The binder covers a largely helical surface of an HTH araC/xylS-type domain-containing protein from Hyphomicrobiales, where a patch of nonpolar side chains lies among polar and positively charged ones.

Target sequence: MRAVRLPSSQAVHAVIVASLRHGDATLDSTARALKISARTLQRHLGRMGTSHSEMLAKARLHIACRLLVDSSKRLSDIAKFLGYTNASSFSRAFVRLMKVQPVIYRRQQLARKHGQARHRRPCAIDR

Starting minibinder, 64 residues: SAAEIRRIRGLAEAWRDPEARAVLVRVVRRYAGEISGTSDERRQRELVAELSALIDYPREMEAQ

Backbone model:
């Protein structure tokens, strides 16, 4: 009997981002792409200290931040790209995690990128 | 442009896992097809921004 090979966190993340554009980044679809059961994936992620929903939320947030700064996409188009129902749902999720509205985040980051002498400096980390 | 090429190369280096790289090759191939399938420069820039955002591996995901 051959043991089931468990995916790395990078492999799970890659599958999630590959599925975002079509709104298909579910636990079931992610497990299917990784060729393991949804129960096995869920248990594996739990042992790594995370979950599919947490990884999806973090992936969506990271990509949202990149698109807000590196593109001129409207908030509604970013929401659609990430698989949110609408711009309002996207904005609520973004504020919950970032504590700032996406439009304000975009404005702040573009101002930093285009020549402010100083940007935000967290007291503990700067990356 | 040269700046975009350097950025894509840098992003690719964060992906160490072969299974993850295989998935991303398929994503890159799909975007390359869409980019070459349009002559609209605005559309091309948007597709490049999407691809770059998708293949940029977030540091917080490196925790086990």
């Amino acid at each position: 009997m051959r043991a089931v090979r468990l995916p790395s966190s990078q492999a799970v993340h890659a599958v999630i981002v590959a599925s975002l554009r079509h709104g298909d980044a579910t636990l079931d679809s992610t497990a299917r792409a990784l060729k393991i059961s949804a129960r096995t994936l869920q248990r594996h992620l739990g042992r790594m200290g995370t979950s599919h929903s947490e990884m999806l939320a973090k992936a969506r947030l990271h990509i949202a931040c990149r698109l807000l700064v590196d593109s001129s996409k409207r908030l509604s188009d970013i929401a659609k790209f990430l698989g949110y129902t609408n711009a309002s749902s996207f904005s609520r999720a973004f504020v919950r995690l970032m504590k700032v509205q996406p439009v304000i985040y975009r404005r702040q980051q573009l101002a930093r990128k285009h020549g402010q002498a100083r940007h935000r400096r967290p007291c503990a980390i700067d990356r | 442009s040269a700046a975009e090429i350097r950025r894509i190369r840098g992003l690719a280096e964060a992906w160490r896992d072969p299974e993850a790289r295989a998935v991303l090759v398929r994503v890159v191939r799909r975007y390359a097809g869409e980019i070459s399938g349009t002559s609209d420069e605005r559309r091309q820039r948007e597709l490049v921004a999407e691809l770059s955002a998708l293949i940029d591996y977030p540091r917080e995901m490196e925790a086990q």

In the starting design, the loop after the binder's first helix meets the target around Ser8 and Gln10. The second helix runs past target Ala11, Ala14, Val15 and Ala18 to Arg21, while the third covers target His13, Val17 and Phe81 and forms salt bridges with Arg66 and Lys73. All structures and binding changes described here are computed, not measured. Each step applies one mutation to the running best, initially the starting design.

## Step 1: V23I

In the presence of V23I, predicted binding to the target appears unaffected. Like valine, binder Ile23 rests against target Ala14 and Val15, so the extra carbon seems to be tolerated without adding anything. Val23 stays.

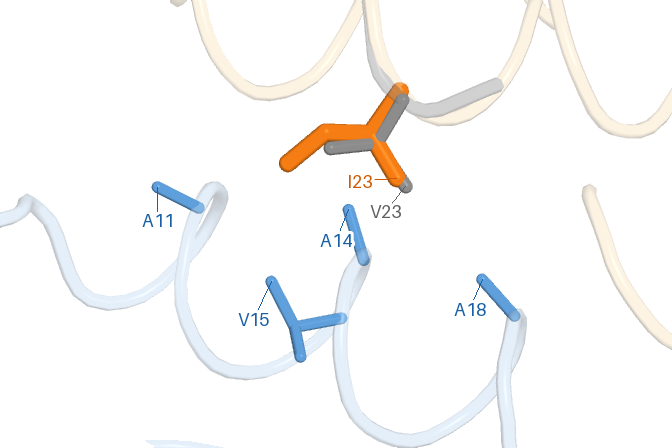
V23I beside target Ala11, Ala14, Val15 and Ala18, with the old side chain gray, the new one orange and target residues blue. Here and below, any dashes link polar atoms that lie close in one sampled model; a bond that most other predictions lack is treated as absent in the text.

## Step 2: E50R

With E50R, the modelled binder may well bind the target far less avidly. Binder Glu50 lies against target Lys73 and Phe81 and forms a salt bridge with the lysine, whereas the variant cannot be placed reliably. Reversing the charge probably turns attraction into repulsion, and Glu50 is kept.

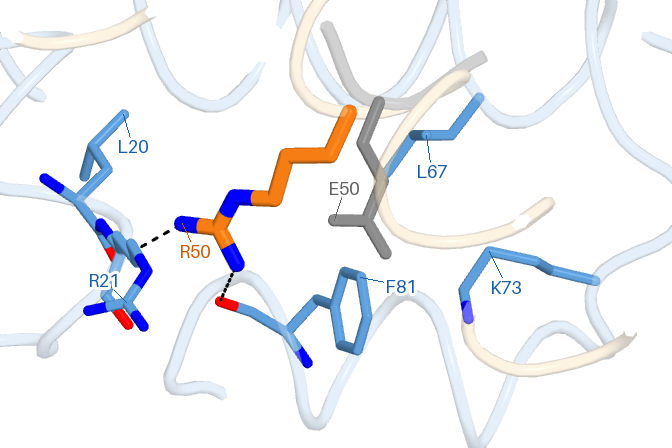
E50R with target Arg21, Lys73 and Phe81.

## Step 3: D17M

D17M probably leaves the binder holding the target much less tightly, according to the prediction. Asp17, in the binder's loop, hydrogen bonds to target Ser8 and, through its backbone, to Gln10. Methionine gives no dependable complex, perhaps because it lacks the short polar group that secures this loop. The mutation is dropped.

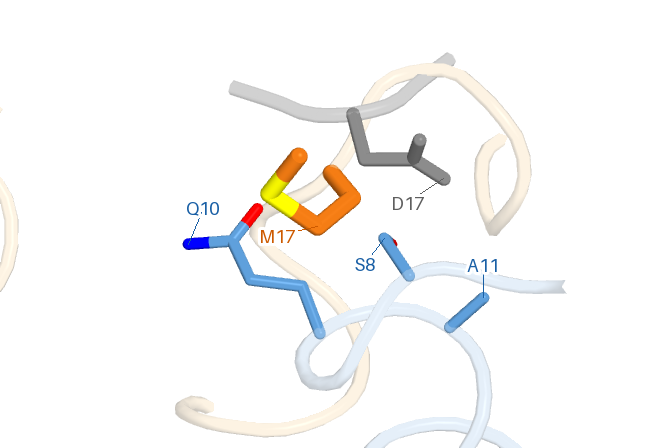
D17M near target Ser8, Gln10 and Ala11, with the variant laid onto the earlier pose.

## Step 4: W15Q

Given W15Q, the variant is expected to fall far short of the running best in binding the target. Binder Trp15 covers target Gln10, His13 and Ala14. With glutamine the binder docks differently, and the new residue hydrogen bonds to the backbone of target Leu20 and touches His22, Gly23 and Phe81. The broad ring may help hold the original arrangement, and it is retained.

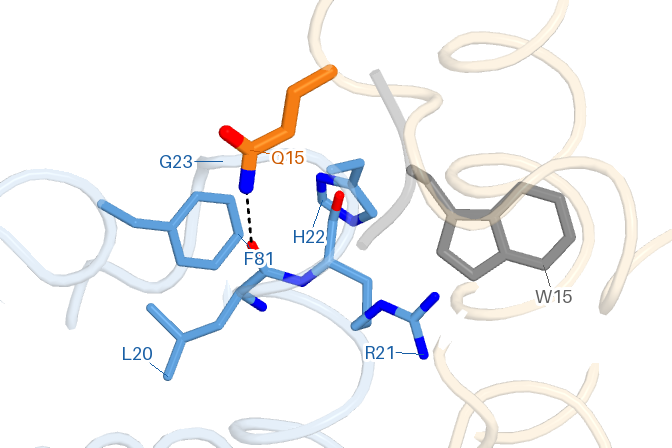
W15Q near target Leu20, His22, Gly23 and Phe81, with the old binder laid onto the new pose.

## Step 5: D17Y

In the presence of D17Y, computed binding appears greatly diminished. No convincing placement remains once tyrosine replaces the aspartate that bonds to target Ser8. Tyrosine can form hydrogen bonds, but its hydroxyl is uncharged and probably sits too far out to substitute. Asp17 stays.

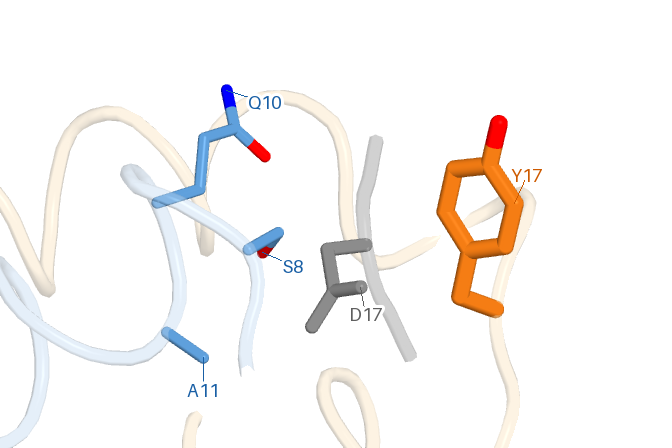
D17Y near target Ser8, Gln10 and Ala11, with the variant superimposed on the earlier pose.

## Step 6: W15H

With W15H, the binder is predicted to bind the target far less avidly. It again settles differently, with binder His15 against target Phe81 instead of Gln10, His13 and Ala14. A smaller aromatic ring apparently cannot stand in for tryptophan, which is kept.

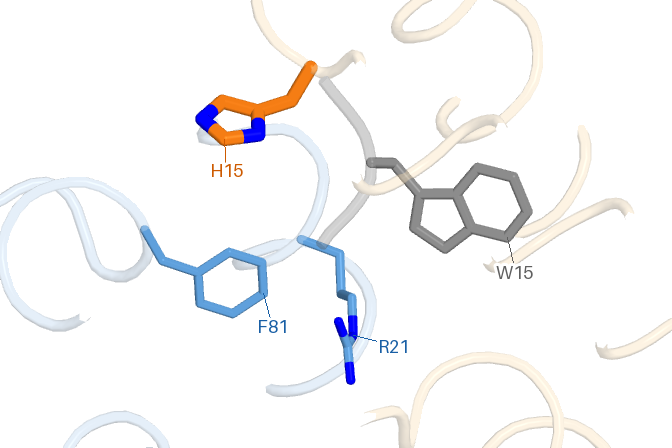
W15H near target Arg21 and Phe81, with the old binder superimposed on the new pose.

## Step 7: L11N

Probably, L11N leaves the modelled binder binding much less tightly. Leu11, in the binder's first helix, only grazes target Arg66; in the variant's altered pose, the backbone of Asn11 hydrogen bonds to target Arg21. So faint an original contact does not explain the loss, and leucine may instead support the binder's own fold. Leu11 remains.

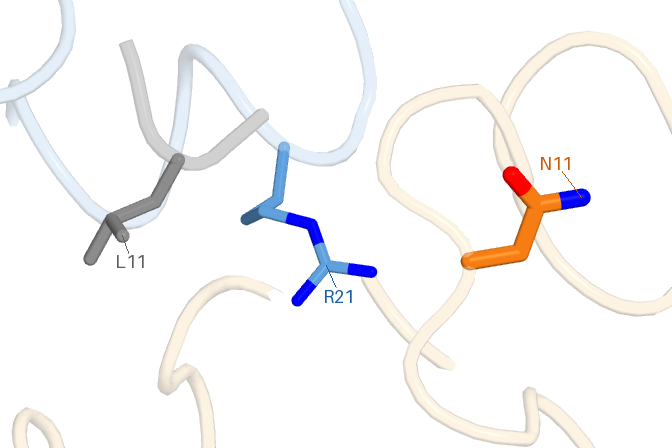
L11N near target Arg21, with the old binder laid onto the new pose.

## Step 8: A14M

Given A14M, the variant is expected to roughly equal the running best in binding the target. The backbone hydrogen bond from binder Ala14 to target Gln10 disappears, and methionine finds no lasting partner. Changes elsewhere, including a new salt bridge from binder Glu50 to target Arg21, may compensate. The mutation is not carried forward.

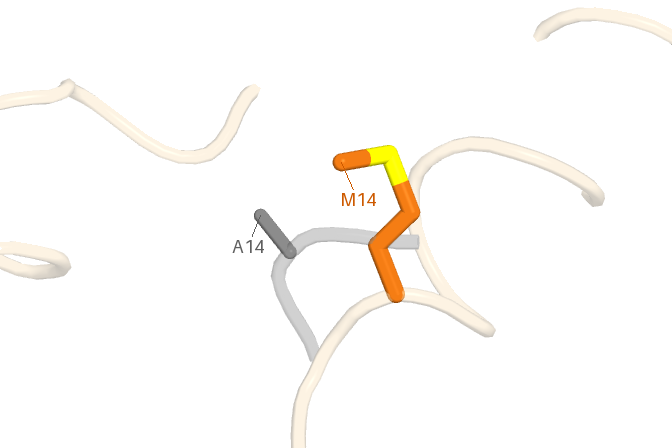
A14M, with no target residue close enough to be drawn.

## Step 9: L54W

In the presence of L54W, predicted binding appears sharply diminished. Binder Leu54 sits on target Val17 and Phe81, and tryptophan also reaches Ala18 and Arg21. However, binder Trp15 loses its packing against target Gln10 and His13, and binder Glu19 leaves target Ala11. The bulky ring may gain local contact by unseating other parts of the interface. Leu54 is kept.

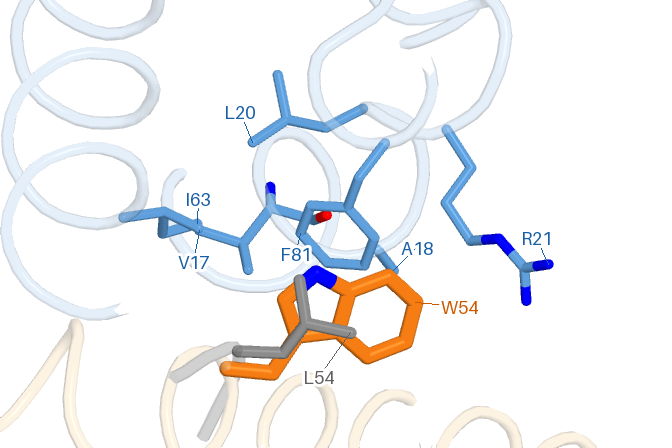
L54W among target Val17, Ala18, Arg21 and Phe81.

## Step 10: R30L

With R30L, the modelled binder may well bind the target just as before. Binder Arg30 lies near the like charge of target Arg21; leucine removes that pairing but makes no persistent contact. Elsewhere, binder Trp15 trades packing on target His13 and Ala14 for a hydrogen bond to Gln10. Any relief from repulsion seems small or offset, and Arg30 stays.

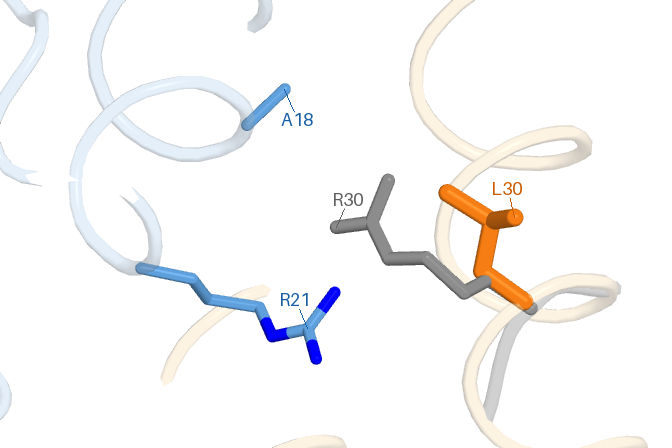
R30L beside target Ala18 and Arg21.

## Step 11: L47D

L47D is predicted to leave the binder binding far less tightly. Binder Leu47 only brushes target Arg21, yet the aspartate variant has no reliable docking arrangement. That contact offers little explanation, although a charged residue with low helix propensity could destabilize the third helix. The mutation is discarded.

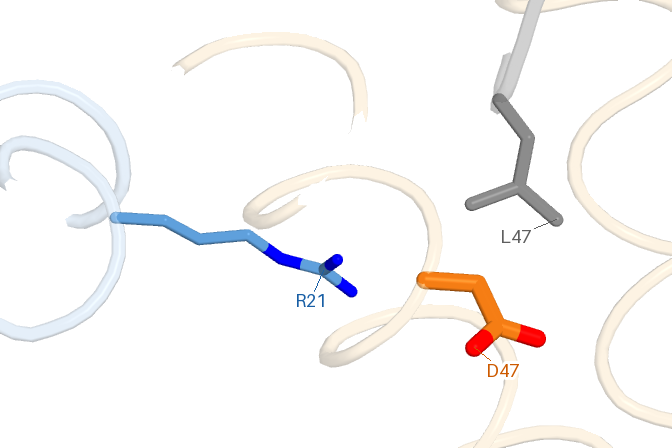
L47D near target Arg21, with the variant laid onto the earlier pose.

## Step 12: Y31F

Given Y31F, the variant is expected to surpass the running best in binding the target. Both rings lie against target Arg21, which suggests that the ring matters and the hydroxyl is dispensable. In the binder's loop, Asp17 gains packing against target Gln10, while binder Ala14 and Arg16 lose their backbone hydrogen bonds to it. These shifts do not clearly explain the gain. The Y31F variant becomes the running best.

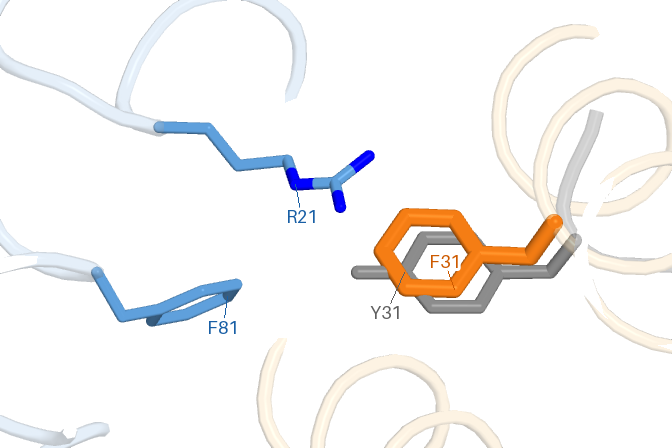
Y31F beside target Arg21 and Phe81.

## Step 13: D17E

In the presence of D17E, computed binding appears diminished. Binder Glu17 retains the charge and the hydrogen bond to target Ser8, but loses aspartate's packing and backbone hydrogen bond with target Gln10. One extra methylene seems enough to disturb the loop's fit. Asp17 is retained.

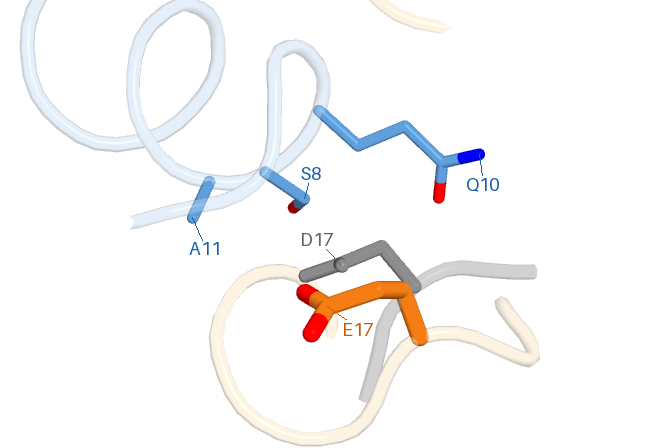
D17E beside target Ser8, Gln10 and Ala11.

## Step 14: R30W

With R30W, the binder is expected to bind the target far less avidly. In the running best, binder Arg30 makes only glancing contact with target Ala18, and with tryptophan the binder's placement becomes uncertain. Since leucine is tolerated here in the starting design, bulk is a likelier cause than loss of charge. Arg30 remains.

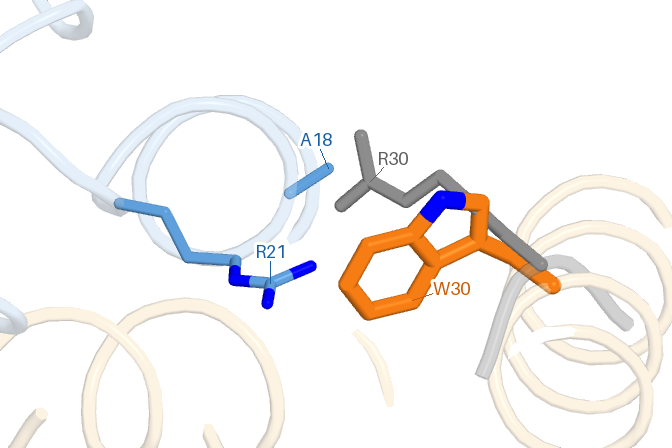
R30W near target Ala18 and Arg21, with the variant superimposed on the earlier pose.

## Step 15: F31L

Probably, F31L leaves the modelled binder holding the target much less tightly. Binder Leu31 still touches target Arg21, and binder Asp56 gains packing against target Arg66, so the contacts do not account for the drop. A flat aromatic face may suit arginine's charged group in a way that leucine cannot. Phe31 is kept.

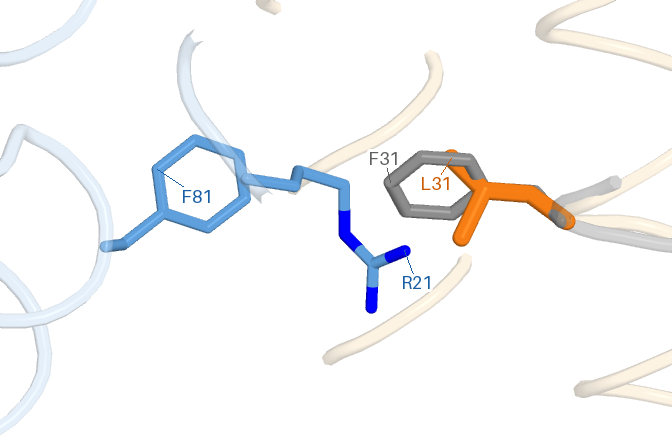
F31L beside target Arg21 and Phe81.

## Step 16: P58N

Given P58N, the variant is expected to outdo the running best in binding the target. Binder Pro58 rests on target His62, whereas Asn58 lies against target His13 and hydrogen bonds to the backbone of target Ala14. Binder Tyr57 gains a hydrogen bond to His13, and binder Phe31 reaches target Phe81. In the binder's loop, Trp15 exchanges its packing for a hydrogen bond to target Gln10, and Asp17 loses its backbone bond to that residue. The new amide, release of proline's backbone constraint, or both may let the binder seat better. P58N joins Y31F in the running best.

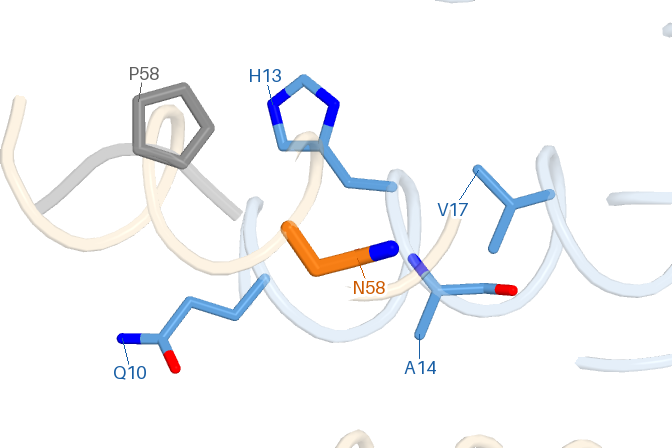
P58N near target Gln10, His13, Ala14 and Val17, with the old binder laid onto the new pose.

## Step 17: D17L

In the presence of D17L, predicted binding appears greatly diminished. Binder Leu17 still touches target Gln10, but its side chain cannot hydrogen bond to Ser8. Binder Trp15 also loses its bond to Gln10, and binder Phe31 leaves target Phe81. A shape resembling aspartate's seems insufficient without its polarity, and the mutation is dropped.

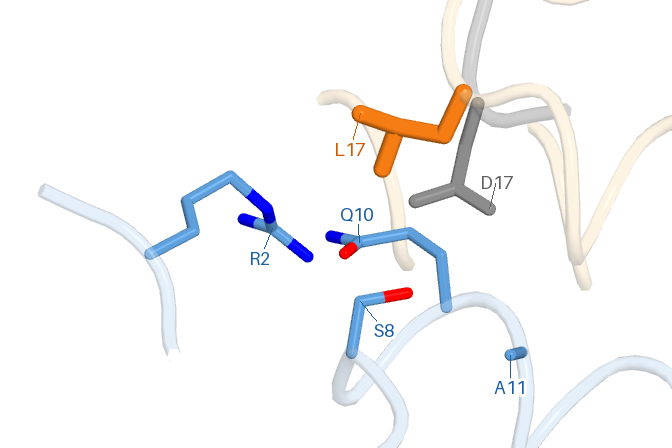
D17L with target Arg2, Ser8, Gln10 and Ala11.

## The final design and what the target favors

The best design overall carries Y31F and P58N. It is predicted to bind far better than the starting design, and its interface is modelled with confidence.

Final sequence: SAAEIRRIRGLAEAWRDPEARAVLVRVVRRFAGEISGTSDERRQRELVAELSALIDYNREMEAQ

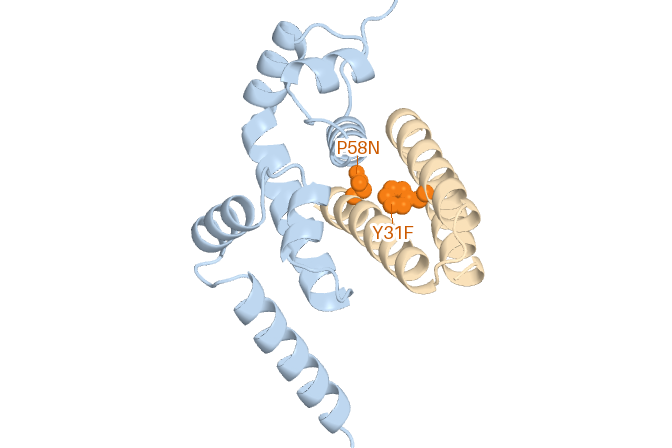
The final complex, with the target pale blue, the binder pale orange and the side chains changed by Y31F and P58N as orange spheres.

The predictions favor a binder loop with aspartate at position 17, bonded to target Ser8, and tryptophan at 15, next to target Gln10. On the binder's helices they favor phenylalanine at 31 against target Arg21 and Phe81, an acidic residue at 50 opposite target Lys73, and asparagine at 58 beside target His13 and Ala14. The target's nonpolar patch suits moderately sized aliphatic side chains, such as valine or isoleucine at binder position 23 and leucine at 54. Binder Tyr57 packs broadly, and binder Glu34 and Asp56 pair with target Arg21 and Arg66 respectively, although no mutation tests these three.

The predictions disfavor longer or nonpolar side chains at binder position 17, smaller polar ones at 15, a positive charge at 50, tryptophan at 30 or 54, and loss of the aromatic ring at 31. They also argue against polar replacements for binder Leu11 and Leu47, even though those residues scarcely meet the target.